User: The target is a DUF2784 domain-containing protein from Archaea.

Target sequence: MVKNTFDDGLAGMKIPKTNLILAELVKWFHIGIVVFTGIGWMLPWPQSWQLLLILVPLMKLHWMTNNGICFFTTLEHKLRGNPKAGSSEQGSFLHKLSTALLGKYSPSEKAVVAASEVGMYVGWVIAALRLFAL

Starting minibinder: GKNKLTKETKEKLKKLFEKNIELYNEQPDFSGEALFIILGIYDALNEPEDFTDEEIDKIIEKAEKRIKKLQ

Here is the predicted structure of the unmutated complex.
């Protein structure tokens, strides 16, 4: 049985219009988080460094306790009615973002994830150093 | 007059809606194109009287073009 075969709930659409809009808002919020973890250490405000110091470990802990799956990715897919939501088959948000930006030049999923972890670690260390230098 | 979808057009819009969401789940875009197409199909199916035949034909054309672009 295919889950989002139009359920005709097209009579009301199994997927409410508001869910489609909210999924986009979640996507853009999630993109904002990714961008911040990549550049937050270079912003001129100590508050951004402080937030990065808290956010990165929390994100790492979340991935460790959720099989490498981010809640925001799952939420986005659930709102759009993806039957794969919450499973590894929903795909990596980071890899999909990389593919949308780079097309055929995007690194593999494993490479994108590894690069993001290295980048978050480096940015976290730099943010800590900047805070100690105050 | 006011538009009421033929059975043929309604089924086509339903299929296009499902396929466009499926493709968006597999690879989102940042332009808003996919969302706009998906919401357009949604509105055409639920409020067809608000659309002319030309507007519905354009929605179908955009939805089909996006599918071809992504395949």
């Amino acid at each position: 049985m295919v889950k989002n075969t139009f359920d005709d709930g097209l009579a009301g659409m199994k997927i409410p219009k508001t869910n489609l809009i909210l999924a986009e808002l979640v996507k853009w919020f999630h993109i904002g988080i990714v961008v911040f973890t990549g550049i937050g250490w270079m912003l001129p405000w100590p508050q951004s460094w402080q937030l990065l110091l808290i956010l990165v470990p929390l994100m790492k802990l979340h991935w460790m306790t959720n099989n490498g799956i981010c809640f925001f990715t799952t939420l986005e897919h659930k709102l759009r009615g993806n039957p794969k939501a919450g499973s590894s088959e929903q795909g990596s948000f980071l890899h999909k973002l990389s593919t949308a930006l780079l097309g055929k030049y995007s690194p593999s999923e494993k490479a994108v994830v590894a690069a993001s972890e290295v980048g978050m670690y480096v940015g976290w260390v730099i943010a800590a150093l900047r805070l100690f230098a105050l | 007059g006011k538009n009421k979808l033929t059975k043929e057009t309604k089924e086509k819009l339903k299929k296009l809606f499902e396929k466009n969401i499926e493709l968006y789940n597999e690879q989102p875009d940042f332009s808003g194109e996919a969302l706009f197409i998906i919401l357009g199909i949604y509105d055409a199916l639920n409020e067809p009287e608000d659309f002319t035949d030309e507007e519905i034909d354009k929605i179908i054309e955009k939805a089909e073009k996006r599918i071809k672009k992504l395949q």

Model: All structures and binding effects discussed here are computed predictions rather than measurements.

User: Binder Asp43 forms a salt bridge with target Lys17. What does Asp43 to Asn do?

Model: Predicted binding is greatly reduced, and no reliable complex emerges. Asparagine keeps the size but loses the charge, suggesting that this second-helix position depends on the ion pair.

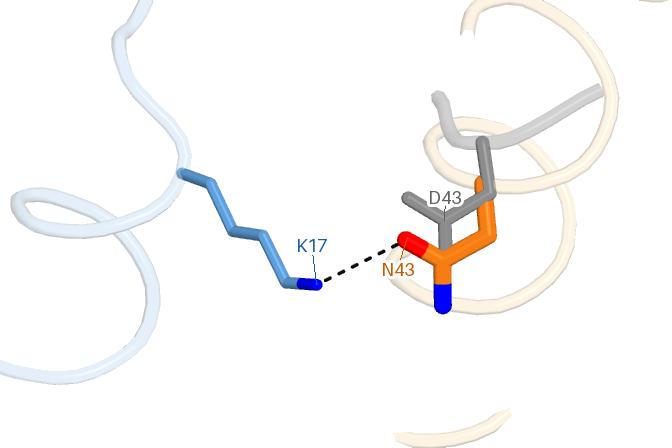
Asp43 to Asn is overlaid on the earlier pose near target Lys17, with old side chain gray, new orange and target blue. Only one of the repeated predictions is pictured each time, with dashes for its possible hydrogen bonds; some don't hold up in repeat predictions, and the text doesn't count them.

User: What about Tyr24 to Arg with Asn46 to Glu? Tyr24, in the first helix, hydrogen-bonds to target Glu24 and Lys27 and rests against Arg80; Asn46 grazes target Leu10 and Met13.

Model: This variant is a poorer predicted binder. Arg24 pairs with target Glu24 but approaches the positive Lys27 and Arg80, while Glu46 finds no steady partner. Repulsion may outweigh the new salt bridge, though neither substitution is isolated.

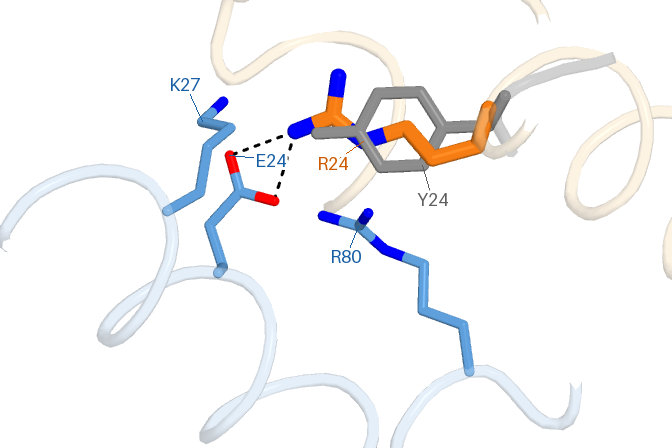
Tyr24 to Arg appears beside target Glu24, Lys27 and Arg80.

User: And Phe17 to Tyr, where the first helix meets target Met13 and Leu20?

Model: It is predicted to be tolerated, without displacing the starting design as the incumbent. Tyr17 only brushes target Ile15 and Leu20, so the added hydroxyl apparently offers nothing useful.

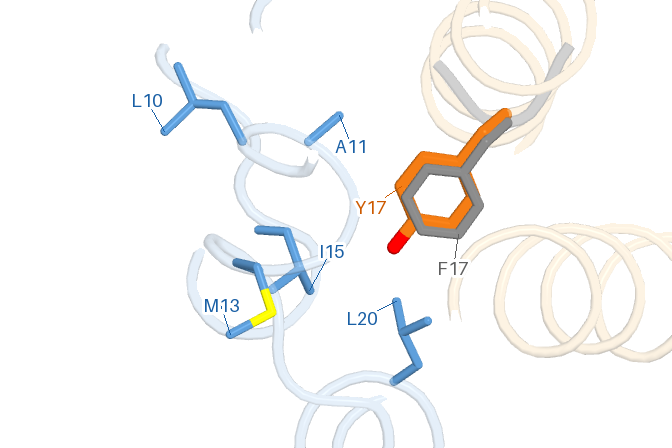
Phe17 to Tyr appears with target Met13, Ile15 and Leu20.

User: Leu39, in the binder's second helix, lies against target Lys17 and Leu20. How does Leu39 to Ala fare?

Model: It is predicted to be severely damaging, leaving the binder's placement uncertain. Alanine is probably too short to supply the same hydrophobic packing.

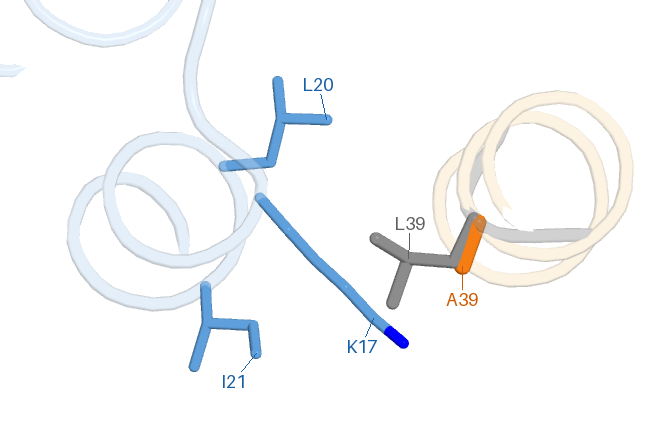
Leu39 to Ala is overlaid near target Lys17, Leu20 and Ile21.

User: In that helix, Leu35 touches target Glu24, and Tyr42 touches target Met13 and Lys17. What about Leu35 to Lys with Tyr42 to Met?

Model: The variant is predicted to bind far more weakly, with no dependable arrangement. Either the added charge or the lost aromatic ring could be responsible.

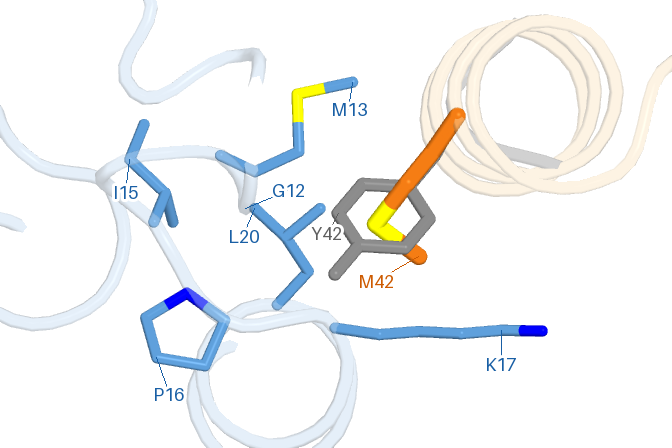
Tyr42 to Met is overlaid near target Met13, Pro16 and Lys17.

User: Pro28, in the binder's loop, contacts target Lys96. What follows from Pro28 to Phe?

Model: Predicted binding is essentially unchanged, so the incumbent stays. The ring reaches target Lys27, Phe93, Lys96 and Leu97, but binder Gln27 loses its contacts and binder Tyr42 leaves target Met13. Gains and losses may cancel.

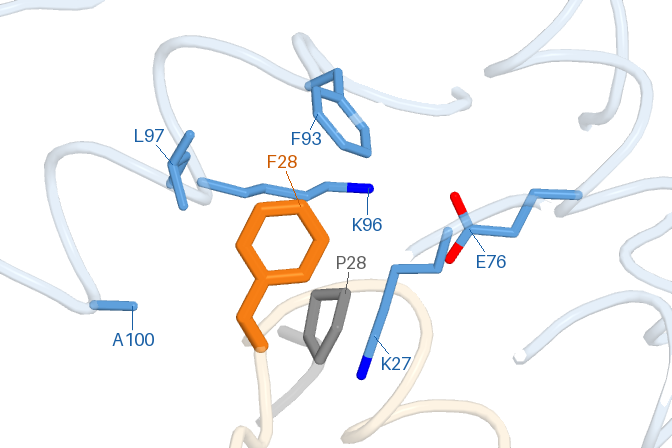
Pro28 to Phe appears among target Lys27, Phe93, Lys96 and Leu97.

User: What about Phe30 to Ile with Leu35 to Gln? Loop residue Phe30 sits against target Trp28, Ile31, Leu97, Ala100 and Leu101, and Leu35 against target Glu24.

Model: The pair is expected to reduce affinity sharply, and no trustworthy contacts can be assigned. Altered loop packing or added polarity at position 35 might contribute.

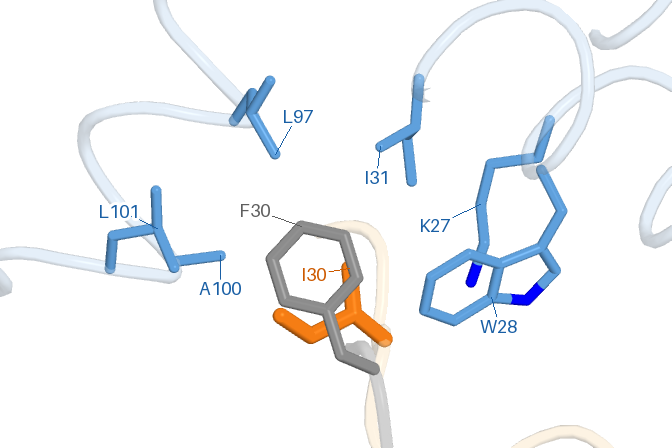
Phe30 to Ile is overlaid near target Trp28, Ile31 and Leu97.

User: And Pro28 to Met, replacing the proline against target Lys96?

Model: This is predicted to be advantageous and becomes the incumbent. Met28 contacts target Phe93, Lys96 and Leu97, and binder Ile38 gains target Leu20, although binder Gln27 again loses its contacts. Flexible methionine may fit this largely hydrophobic patch more easily than a rigid ring.

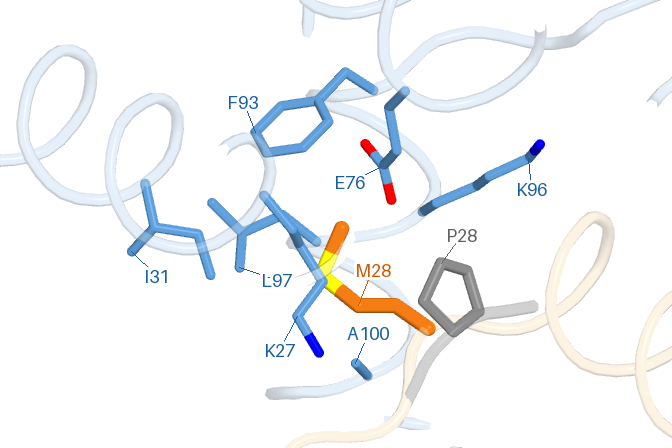
Pro28 to Met appears beside target Phe93, Lys96 and Leu97.

User: What about Met28 to Leu with Phe30 to Leu? Met28 holds that patch, and Phe30 the adjoining one around target Trp28.

Model: Predicted binding is strongly reduced, with no convincing docking. Both positions stay hydrophobic, so shape may matter, but the effects cannot be separated here.

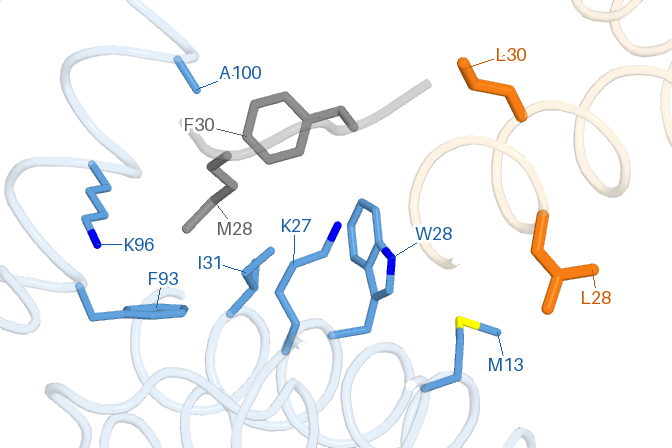
Met28 to Leu and Phe30 to Leu are overlaid near target Trp28, Phe93 and Lys96.

User: What does Phe30 to Ile do alone, replacing the ring against target Trp28 and its neighbors?

Model: It gives a much poorer predicted binder without a settled position. Isoleucine branches close to the backbone, which may suit this loop badly.

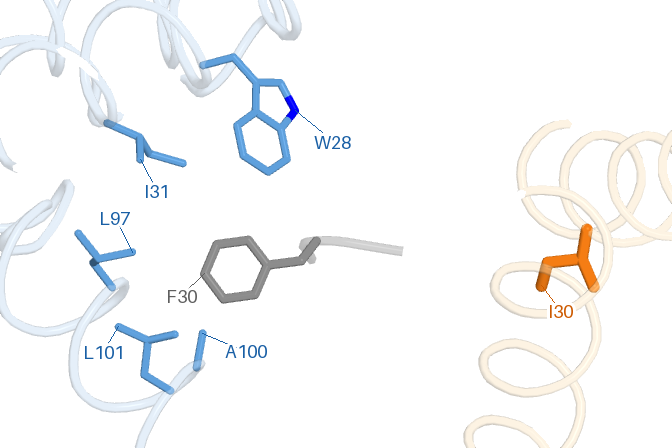
Phe30 to Ile is overlaid near target Trp28, Ala100 and Leu101.

User: And Phe30 to Gly, removing the side chain from that same patch?

Model: Predicted binding is reduced, though less than with isoleucine. Gly30 makes no lasting contact, and binder Ile38 loses target Leu20. An empty patch may cost less than an ill-fitting occupant.

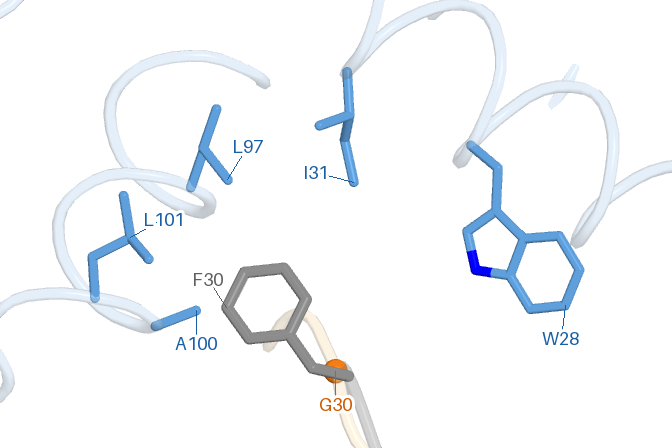
Phe30 to Gly appears with target Trp28, Ile31 and Leu97.

User: How about Phe30 to Leu alone, again where the ring meets target Trp28?

Model: It is predicted to be highly damaging in this incumbent. No reliable complex is available to show why.

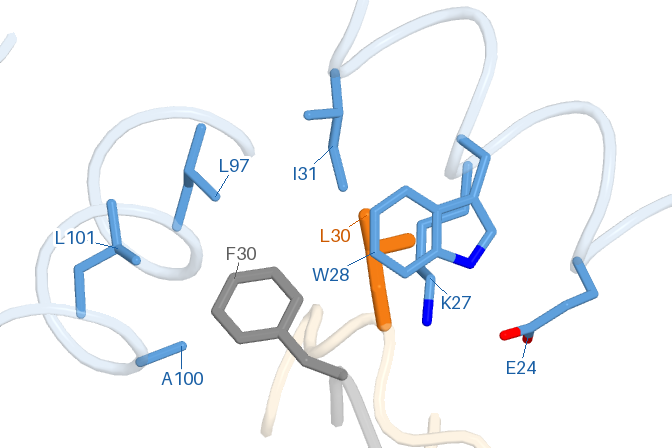
Phe30 to Leu is overlaid near target Trp28, Ile31 and Leu101.

User: What about Asn25 to Phe with Met28 to Pro? First-helix Asn25 touches target Arg80 and Asn82, with a backbone hydrogen bond to Lys96; Met28 touches target Phe93, Lys96 and Leu97.

Model: Together they are expected to reduce affinity greatly. Phe25 keeps the old contacts and adds target Gly81, while Pro28 retains only target Lys96. Lost loop packing plausibly contributes, but each substitution's share is unclear.

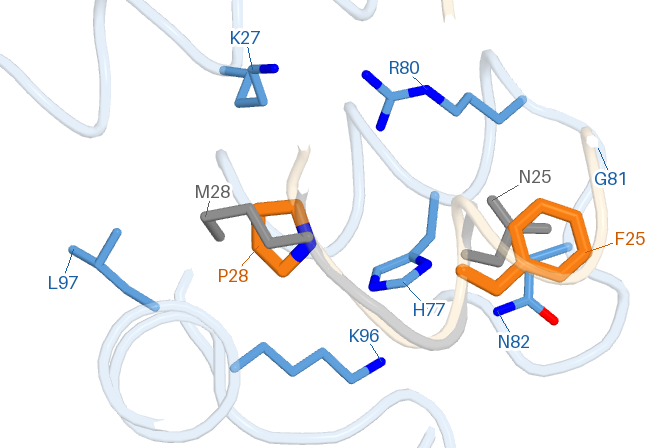
Asn25 to Phe and Met28 to Pro appear with target Arg80, Asn82 and Lys96.

User: And Asn25 to Phe by itself, beside target Arg80 and Asn82?

Model: It is predicted to bind much more weakly even with Met28 retained, and its placement is unresolved. A bulky nonpolar ring probably suits this polar site poorly.

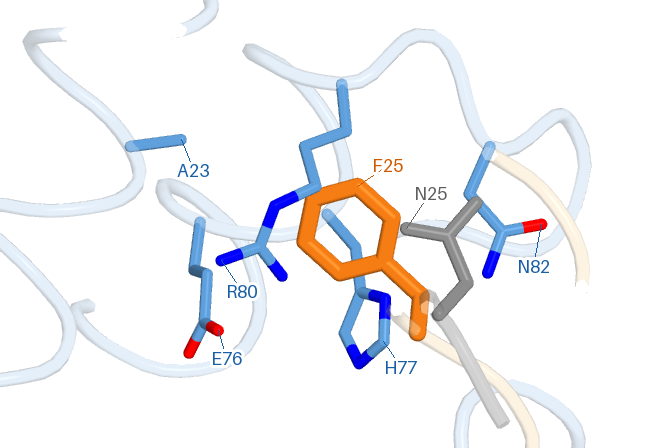
Asn25 to Phe is overlaid near target His77, Arg80 and Asn82.

User: What about Lys14 to Leu with Leu35 to Phe? In the incumbent, first-helix Lys14 has no steady partner, and Leu35 touches target Glu24.

Model: Predicted binding is improved, and both join Met28 in the incumbent. Leu14 contacts target Phe6 and Met13, while Phe35 reaches target Ile21 as well as Glu24. Added hydrophobic packing likely helps, though neither substitution can be credited alone.

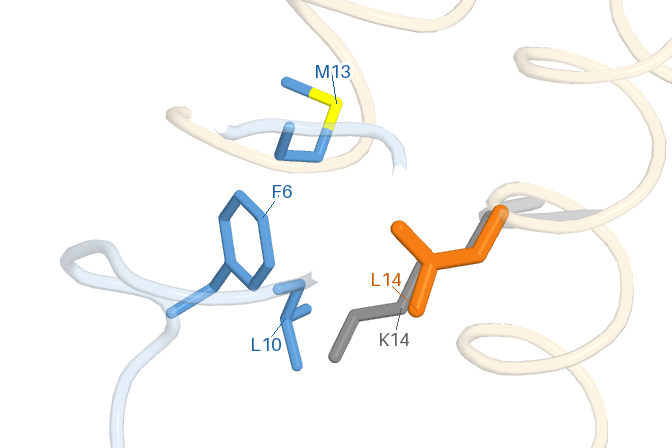
Lys14 to Leu appears beside target Phe6, Leu10 and Met13.

User: What does Phe30 to Leu do in this background? The ring still contacts target Trp28, Ile31, Leu97, Ala100 and Leu101.

Model: This time the variant is predicted to bind more tightly and becomes the incumbent. Leu30 keeps all those contacts except target Ile31, and binder Met28 gains target Ala100. The contacts do not explain the reversal; perhaps Leu14 and Phe35 steady the binder enough for leucine to fit.

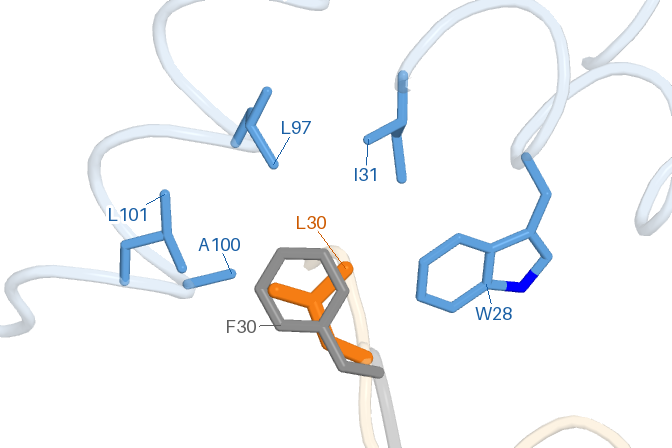
Phe30 to Leu appears among target Trp28, Leu97, Ala100 and Leu101.

User: First-helix Lys10 leans on target Leu10. What about Lys10 to Ser?

Model: Predicted binding is about unchanged, and the incumbent keeps lysine. Ser10 makes no persistent contact, suggesting that this interaction contributes little.

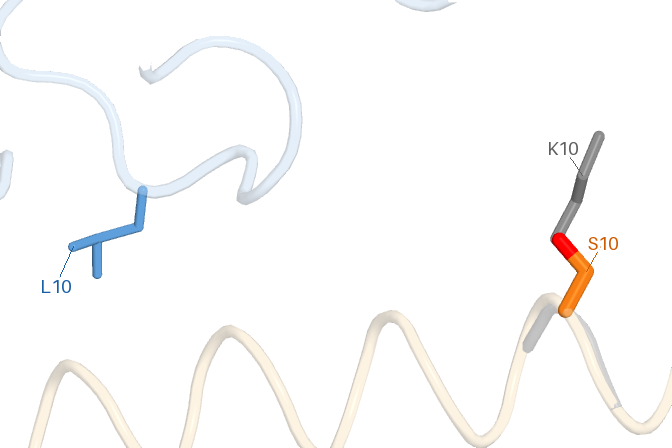
Lys10 to Ser appears beside target Leu10.

User: Which design is best overall?

Model: The incumbent carrying Lys14 to Leu, Pro28 to Met, Phe30 to Leu and Leu35 to Phe is a far better predicted binder than the start, with a confidently modelled interface.

Its sequence is: GKNKLTKETKEKLLKLFEKNIELYNEQMDLSGEAFFIILGIYDALNEPEDFTDEEIDKIIEKAEKRIKKLQ

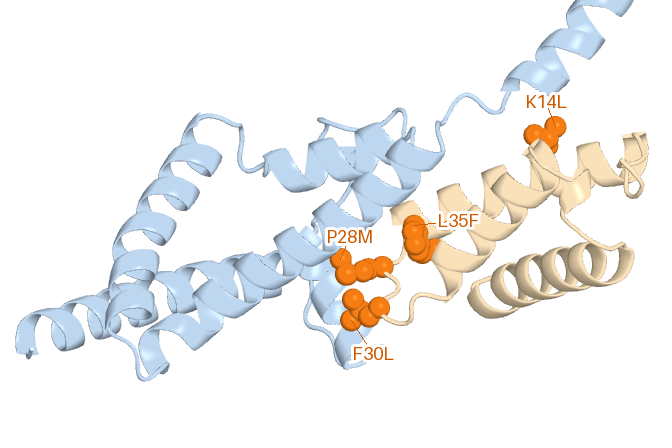
The final complex shows the target pale blue, the binder pale orange and the changed side chains as orange spheres.

User: What does this target want from a binder?

Model: The predictions favor broad hydrophobic packing around a few polar contacts. In the binder's second helix, they favor a negative charge at 43 for target Lys17, leucine's bulk at 39 against target Leu20, and possibly the ring of Tyr42. In the first helix, they favor a small polar residue at 25 and probably neutral, hydrogen-bonding Tyr24, while positions 10 and 17 allow some change. Binder Leu14 and Phe35 are favored as a pair, covering target Met13 and Ile21.

In the loop, the predictions prefer flexible methionine at 28, against target Phe93 and Leu97, and a well-fitted hydrophobic residue at 30, against target Trp28. Leucine surpasses phenylalanine there only with binder Leu14 and Phe35 present. They argue against neutralizing 43, shrinking 39, putting phenylalanine at 25, or using isoleucine or glycine at 30.